User: The target is a phage protein from Gammaproteobacteria, or possibly one domain of it. Its site is mostly helical, and the binder is a nanobody.

Target: MTREQIKEMMDAYLKAEMEILQGKSITFNGQSMTMENLSEIRKGREYWERRYSQSSTSSRKSPGYKLARF

Starting binder: QVQLVESGGALVQPGGSLRLSCAASGFTYGIYIMSWYRQAPGKEREWVAAIIDVTDITSYEDSVKGRFTISRDDARNTVYLQMNSLKPEDTAVYYCARIDLGTDYEYYYWGQGTQVTVSS

The two are predicted to dock like this:
Amino acid sequence: MTREQIKEMMDAYLKAEMEILQGKSITFNGQSMTMENLSEIRKGREYWERRYSQSSTSSRKSPGYKLARF
Amino acid sequence: QVQLVESGGALVQPGGSLRLSCAASGFTYGIYIMSWYRQAPGKEREWVAAIIDVTDITSYEDSVKGRFTISRDDARNTVYLQMNSLKPEDTAVYYCARIDLGTDYEYYYWGQGTQVTVSS
Repeated sequence: MTREQIKEMMDAYLKAEMEILQGKSITFNGQSMTMENLSEIRKGREYWERRYSQSSTSSRKSPGYKLARF
Repeated sequence: QVQLVESGGALVQPGGSLRLSCAASGFTYGIYIMSWYRQAPGKEREWVAAIIDVTDITSYEDSVKGRFTISRDDARNTVYLQMNSLKPEDTAVYYCARIDLGTDYEYYYWGQGTQVTVSS
């Protein structure tokens, strides 16, 4: 998969996680998802986030480090 | 320490427009969500809009879609909420929030709130 395709997957899970956390019911991959599905959505987000981080040639996301986006 | 300061709340007429600002300070790591919430007297706090830090992905509560726009200015560490076609039902204290996403948790930082009043 290209880096752009990996980012698209990560973004889809991020949006799903964000909306579920706000109490919405969503349709994701053809299925109805709610707060009861948060664990599954979060696992997907973490998987694709890691794939995206591994596909970077210069960018390394590390917890607790200052990587300013402002 | 993450700090959020809202501004821009005012009294406006129905049909009017208003832009809220949320200035953020402190270190920023990982993926986080910037959000706007609102709370009207006697009601529970409700989500309004959100934007994800690492992307330009946004989401809106249904009643504000098409009227409100959330945006970011990375150079100023500021998130905006542009509110158009305002209605009396939009009257509330508006709060900026930052939501840090972890493996098994989410953590919220809150601003102080800014009052928006829509009245003739």

Advisor: Every structure and binding verdict here is computed, not measured. Numbering runs sequentially along each chain, not by an antibody scheme. Substituted residues are the binder's; their contact partners are the target's.

User: Asp53 to Tyr, Thr55 to Tyr and Thr103 to Val replace a salt bridge to target Arg69 and contacts with Asp11 and Glu46, respectively. Say whether they raise binding.

Advisor: They don't; predicted binding falls. No reliable pose emerges to explain why.

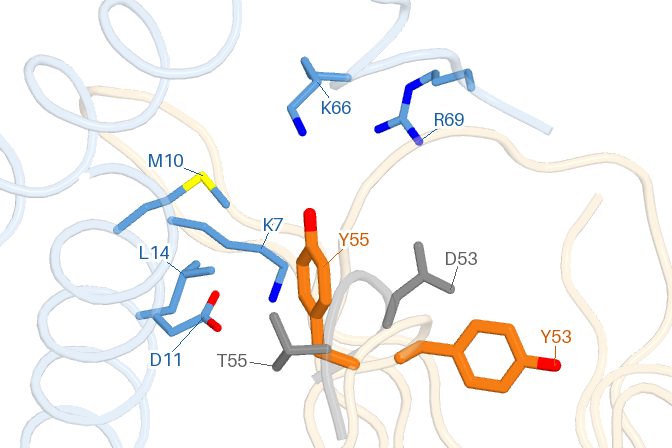
Asp53 to Tyr and Thr55 to Tyr, old side chains gray and new orange, with target Asp11 and Arg69 in blue. In every panel, a dashed line is a polar contact in that particular model; the description keeps to bonds found in a majority of the models.

User: Asp53 to Ser comes with Glu106 to Asp, where the glutamate meets target Leu21 and Arg42. Stronger or weaker?

Advisor: Neither; the predictions are about equal. Asp106 keeps both partners but approaches like-charged Glu17. Ser53 loses the Arg69 bridge, suggesting it is dispensable.

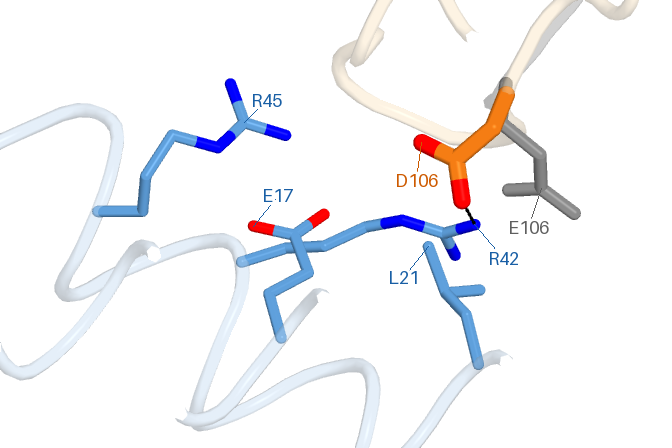
Glu106 to Asp, with target Glu17, Leu21 and Arg42.

User: Val54 lacks a steady partner, and Thr55 rests against Asp11. Do Val54 to Ile and Thr55 to Ser enhance binding?

Advisor: Yes, predicted binding improves, making this the baseline. Ile54 reaches Met10 and Lys66, and its backbone hydrogen-bonds to Lys7; Ser55 grazes Lys7 and Asp11. Extra hydrophobic burial may help.

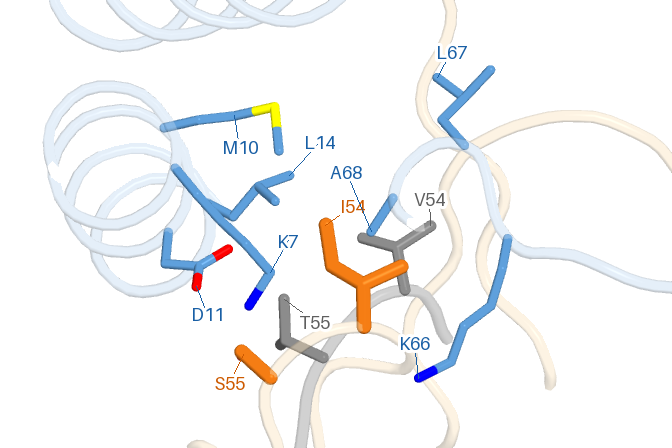
Val54 to Ile and Thr55 to Ser, with target Lys7, Met10 and Asp11.

User: Do Phe27 to Tyr, Thr28 to Tyr and Ala50 to Thr raise binding? Only Ala50 has a steady partner, Met18.

Advisor: No, they lower predicted binding. Without a dependable pose, the cause is unclear.

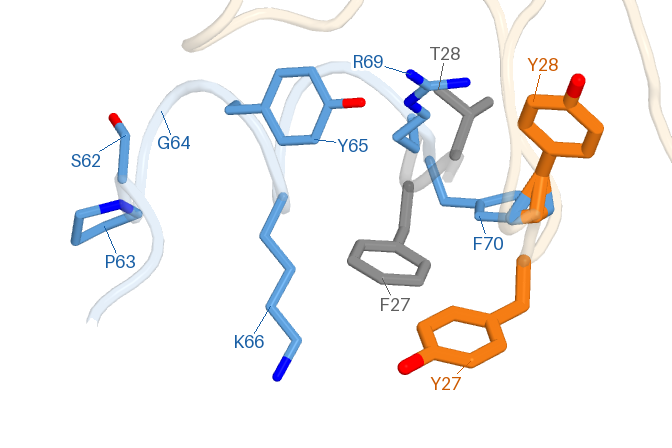
Phe27 to Tyr and Thr28 to Tyr, with target Tyr65 and Lys66.

User: Ile57 lies against Asp11 and Lys15, Ile99 grazes Gln22, and Gly102's backbone bonds to Arg45. With Ile57 to Val, Ile99 to Leu and Gly102 to Ala, is binding stronger or weaker?

Advisor: Stronger, as modelled, and all three carry forward. Val57 keeps its partners, Leu99 grazes Leu21 and Ala102 grazes Arg42. Binder Glu106 disengages, but new backbone hydrogen bonds may compensate: binder Thr58 to Lys15, and binder Leu101 to Arg42 and Arg45.

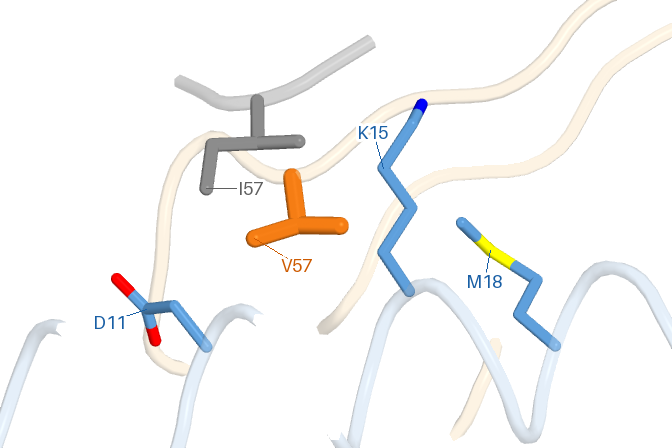
Ile57 to Val, with target Asp11, Lys15 and Met18.

User: Do Thr28 to Lys, Ser55 to Tyr and Leu101 to Thr enhance binding? Thr28 grazes Phe70, Ser55 grazes Lys7 and Asp11, and Leu101 contacts Glu17, Arg42 and Arg45.

Advisor: No, predicted binding drops sharply, with no reliable pose. Lost leucine packing or crowding at 55 could contribute.

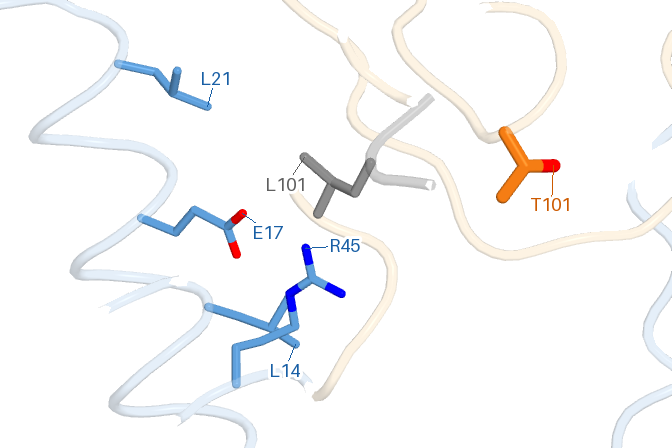
Leu101 to Thr, overlaid on the earlier pose, with target Glu17 and Arg45.

User: Say whether Ile52 to Pro, Thr103 to Ser and Tyr108 to Glu raise binding. Ile52 touches Leu14 and Met18, Thr103 grazes Arg42, and Tyr108 has no steady partner.

Advisor: They do in the prediction, giving a new baseline. Pro52 keeps both partners; Ser103 and Glu108 have no steady ones. Binder Ile31 gains Arg45 and Ile54 gains Met10 and Leu14, though binder Thr58 loses its bond. Compact, rigid proline may help reseat the loop.

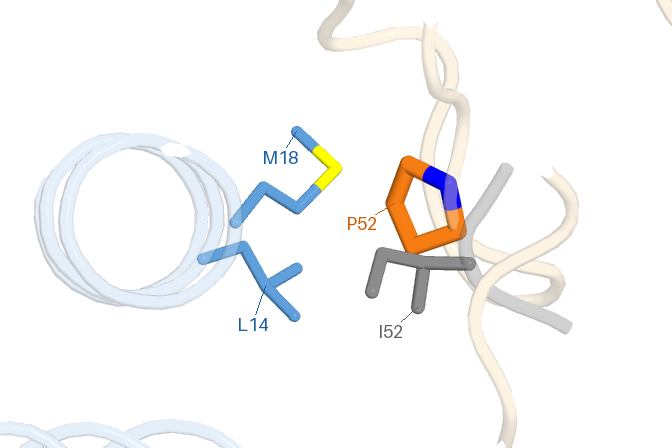
Ile52 to Pro, with target Leu14 and Met18.

User: Pro52 sits on Leu14 and Met18, Thr58 grazes Lys15 and Met18, and Leu99 grazes Leu21. Pro52 to Arg, Thr58 to Tyr and Leu99 to Phe: stronger or weaker?

Advisor: Far weaker, as predicted. Arg52 bridges to Glu49 but leaves Met18, and neither aromatic finds a steady partner. A long, charged side chain probably suits this hydrophobic patch poorly.

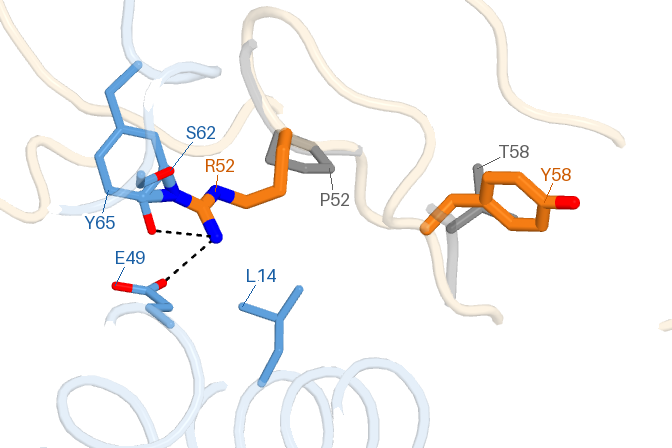
Pro52 to Arg and Thr58 to Tyr, old binder overlaid on the new pose, with target Leu14 and Glu49.

User: Do Ile33 to Val, Asp104 to Glu and Tyr105 to Arg enhance binding? Ile33 touches Met18, Asp104 bridges to Arg42, and Tyr105 hydrogen-bonds to Glu17 while lying against Leu21, Leu38 and Arg42.

Advisor: No, they reduce predicted binding. Val33 keeps Met18, but Glu104 and Arg105 disengage, a loss that binder Glu106's renewed Arg42 bridge apparently cannot offset.

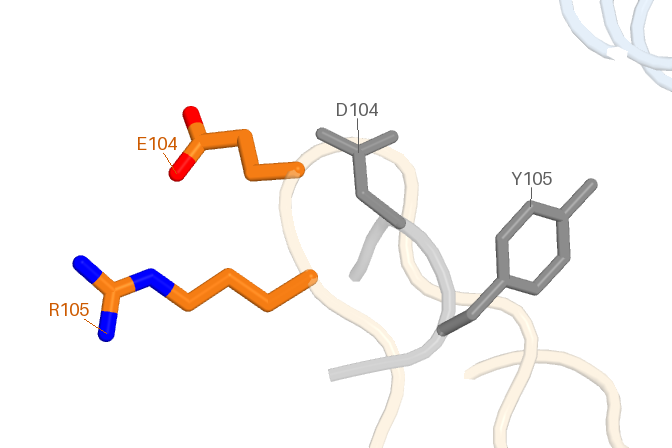
Asp104 to Glu and Tyr105 to Arg, old binder overlaid on the new pose.

User: Pro52 covers Leu14 and Met18, and Ser55 now hydrogen-bonds to Asp11. Does reverting Pro52 to Ile and Ser55 to Thr raise binding?

Advisor: It doesn't; computed binding falls. Both keep their partners and Thr55 adds a bond to Lys7, but binder Ile54 and Val57 lose Leu14. That packing may matter more than the added bond.

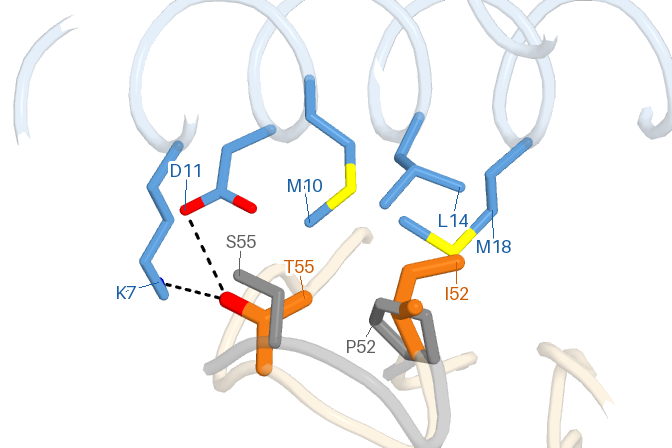
Pro52 to Ile and Ser55 to Thr, with target Asp11, Leu14 and Met18.

User: Ile31 touches Arg45 and Glu49, Pro52 touches Leu14 and Met18, and Ser59 hydrogen-bonds to Glu19. Is a candidate with Ile31 to Tyr, Pro52 to Phe and Ser59 to Lys stronger or weaker?

Advisor: Much weaker in the prediction. The added bulk may not fit, but no trustworthy pose confirms that.

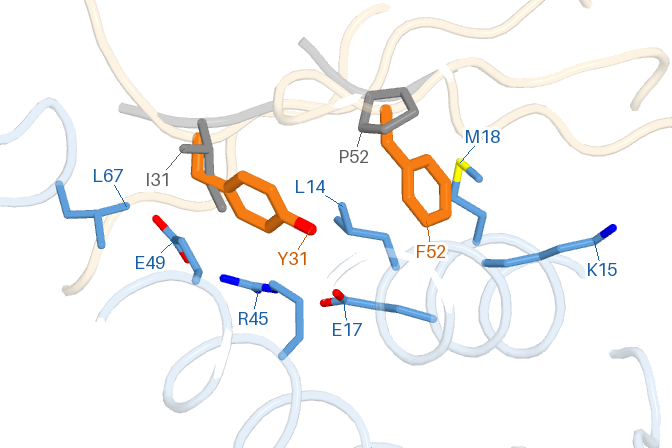
Ile31 to Tyr and Pro52 to Phe, overlaid on the earlier pose, with target Leu14, Met18 and Arg45.

User: Do Tyr29 to Pro, Asp53 to Asn and Tyr105 to Asp enhance binding? Tyr29 touches Lys66, Asp53 now lacks a partner, and Tyr105 meets Glu17, Leu21, Leu38 and Arg42.

Advisor: No, predicted binding falls steeply. None of the replacements makes steady contact, and binder Asp104 loses Arg42. Removing two packed rings is a plausible cause.

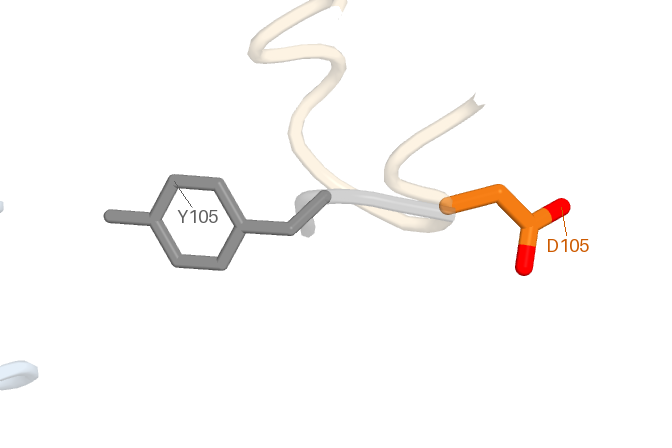
Tyr105 to Asp, old binder overlaid on the new pose.

User: Say whether Ile33 to Phe and Leu101 to Lys raise binding. Ile33 touches Met18; Leu101 touches Glu17 and Arg45.

Advisor: They don't; modelled binding declines. Phe33 spreads across Leu14, Glu17, Met18 and Leu21, while Lys101 bridges to Glu17 but nears positive Arg42. Repulsion and losses elsewhere, including binder Asp104's bridge, may outweigh the gains.

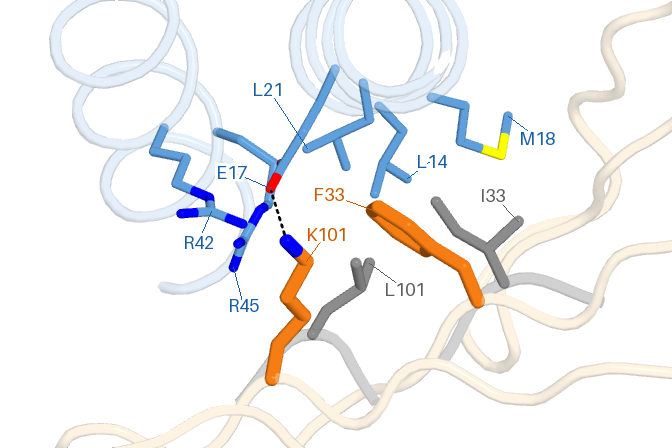
Ile33 to Phe and Leu101 to Lys, with target Glu17, Met18 and Arg42.

User: Ile51 grazes Met18, Val57 meets Asp11, Leu14 and Lys15, and Ser59 bonds to Glu19. Ile51 to Gln, Val57 to Ile and Ser59 to Glu: stronger or weaker?

Advisor: Weaker, by prediction. Gln51 disengages, Ile57 adds Met18, and Glu59 bridges to Lys15 but sits beside negative Glu19. That repulsion may hurt, as may lost framework contacts with target Gln22 and Lys24.

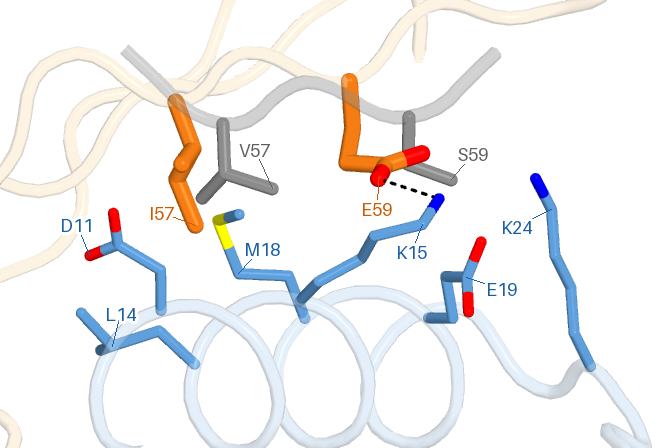
Val57 to Ile and Ser59 to Glu, with target Lys15, Met18 and Glu19.

User: Do Ile31 to Asn, Ala50 to Asn and Leu101 to Lys enhance binding? Ile31 touches Arg45 and Glu49, Ala50 touches Met18, and Leu101 touches Glu17 and Arg45.

Advisor: No, expected binding is far lower. Asn31 only skims its partners, Asn50 stays on Met18, and Lys101 bridges to Glu49 beside like-charged Arg45. Polar groups probably replace this hydrophobic packing poorly.

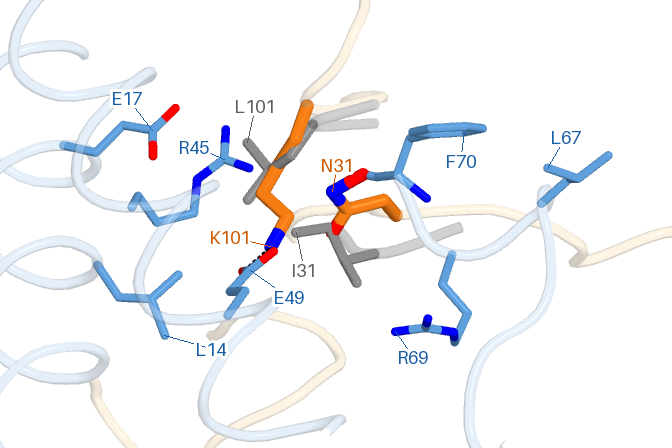
Ile31 to Asn and Leu101 to Lys, with target Arg45 and Glu49.

User: Ile33 and Ala50 both touch Met18, and Ser59 bonds to Glu19. Do Ile33 to Leu, Ala50 to Phe and Ser59 to His raise binding?

Advisor: They lower it greatly in the prediction. Crowding around Met18 is possible, though the pose is too uncertain to tell.

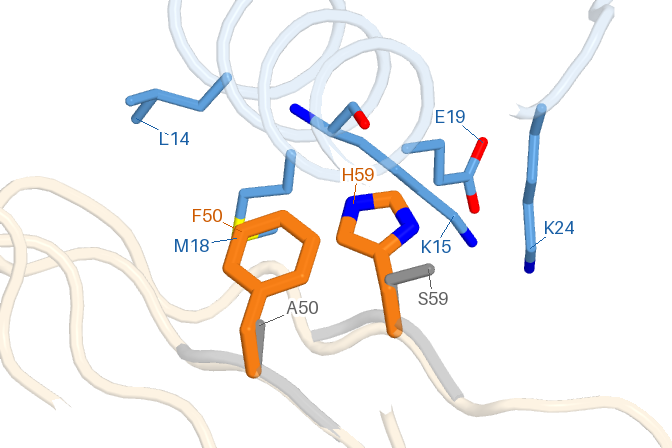
Ala50 to Phe and Ser59 to His, overlaid on the earlier pose, with target Met18 and Glu19.

User: Ile31 meets Arg45 and Glu49, Pro52 meets Leu14 and Met18, and Ser55 bonds to Asp11. Is the candidate with Ile31 to Lys, Pro52 to Trp and Ser55 to His stronger or weaker?

Advisor: It is predicted to be far weaker. Lys31 and His55 bond to Glu49, and Trp52 adds Glu17 and Arg45. His55 also takes over Met10 and Leu14 from binder Ile54, suggesting that bulk displaces a better fit.

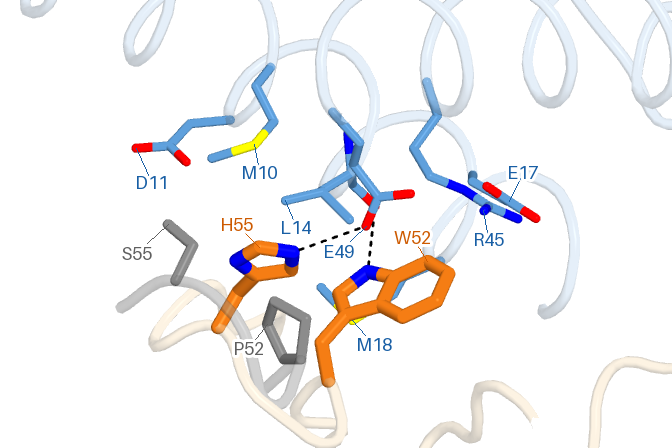
Pro52 to Trp and Ser55 to His, with target Met10, Leu14, Met18 and Glu49.

User: Which candidate is best overall?

Advisor: The baseline carrying Ile52 to Pro, Val54 to Ile, Thr55 to Ser, Ile57 to Val, Ile99 to Leu, Gly102 to Ala, Thr103 to Ser and Tyr108 to Glu. Its predicted binding far exceeds the start's, with moderate confidence in the interface.

Final binder: QVQLVESGGALVQPGGSLRLSCAASGFTYGIYIMSWYRQAPGKEREWVAAIPDISDVTSYEDSVKGRFTISRDDARNTVYLQMNSLKPEDTAVYYCARLDLASDYEYEYWGQGTQVTVSS

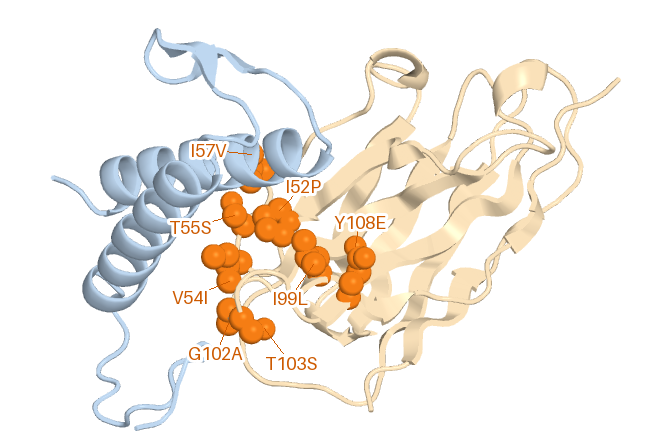
The final complex, target pale blue and binder pale orange, with changed side chains as orange spheres.

User: What does this target want from a binder?

Advisor: The predictions favor compact hydrophobic residues over target Met10, Leu14 and Met18, supplied by binder Ile33, Ala50, Pro52, Ile54 and Val57. Alongside them, binder Ser55 and Ser59 offer small hydroxyl side chains to target Asp11 and Glu19.

They also favor aliphatic binder Ile31 and Leu101 against target Arg45, an acid at binder 104 for target Arg42, and tyrosine at 105 to bond with target Glu17 and cover Leu21 and Leu38. Binder aromatics Tyr29, Tyr37, Trp47 and Tyr60 together hold target Lys66, Gln22 and Lys24.

Because substitutions come in groups, single-position preferences are inferences. The predictions argue against bulk at binder 50, 52 and 55, charge at 59 and 101, polar replacements for Ile31, and losing Tyr105. A new salt bridge is no reason to expect stronger binding if it costs existing packing.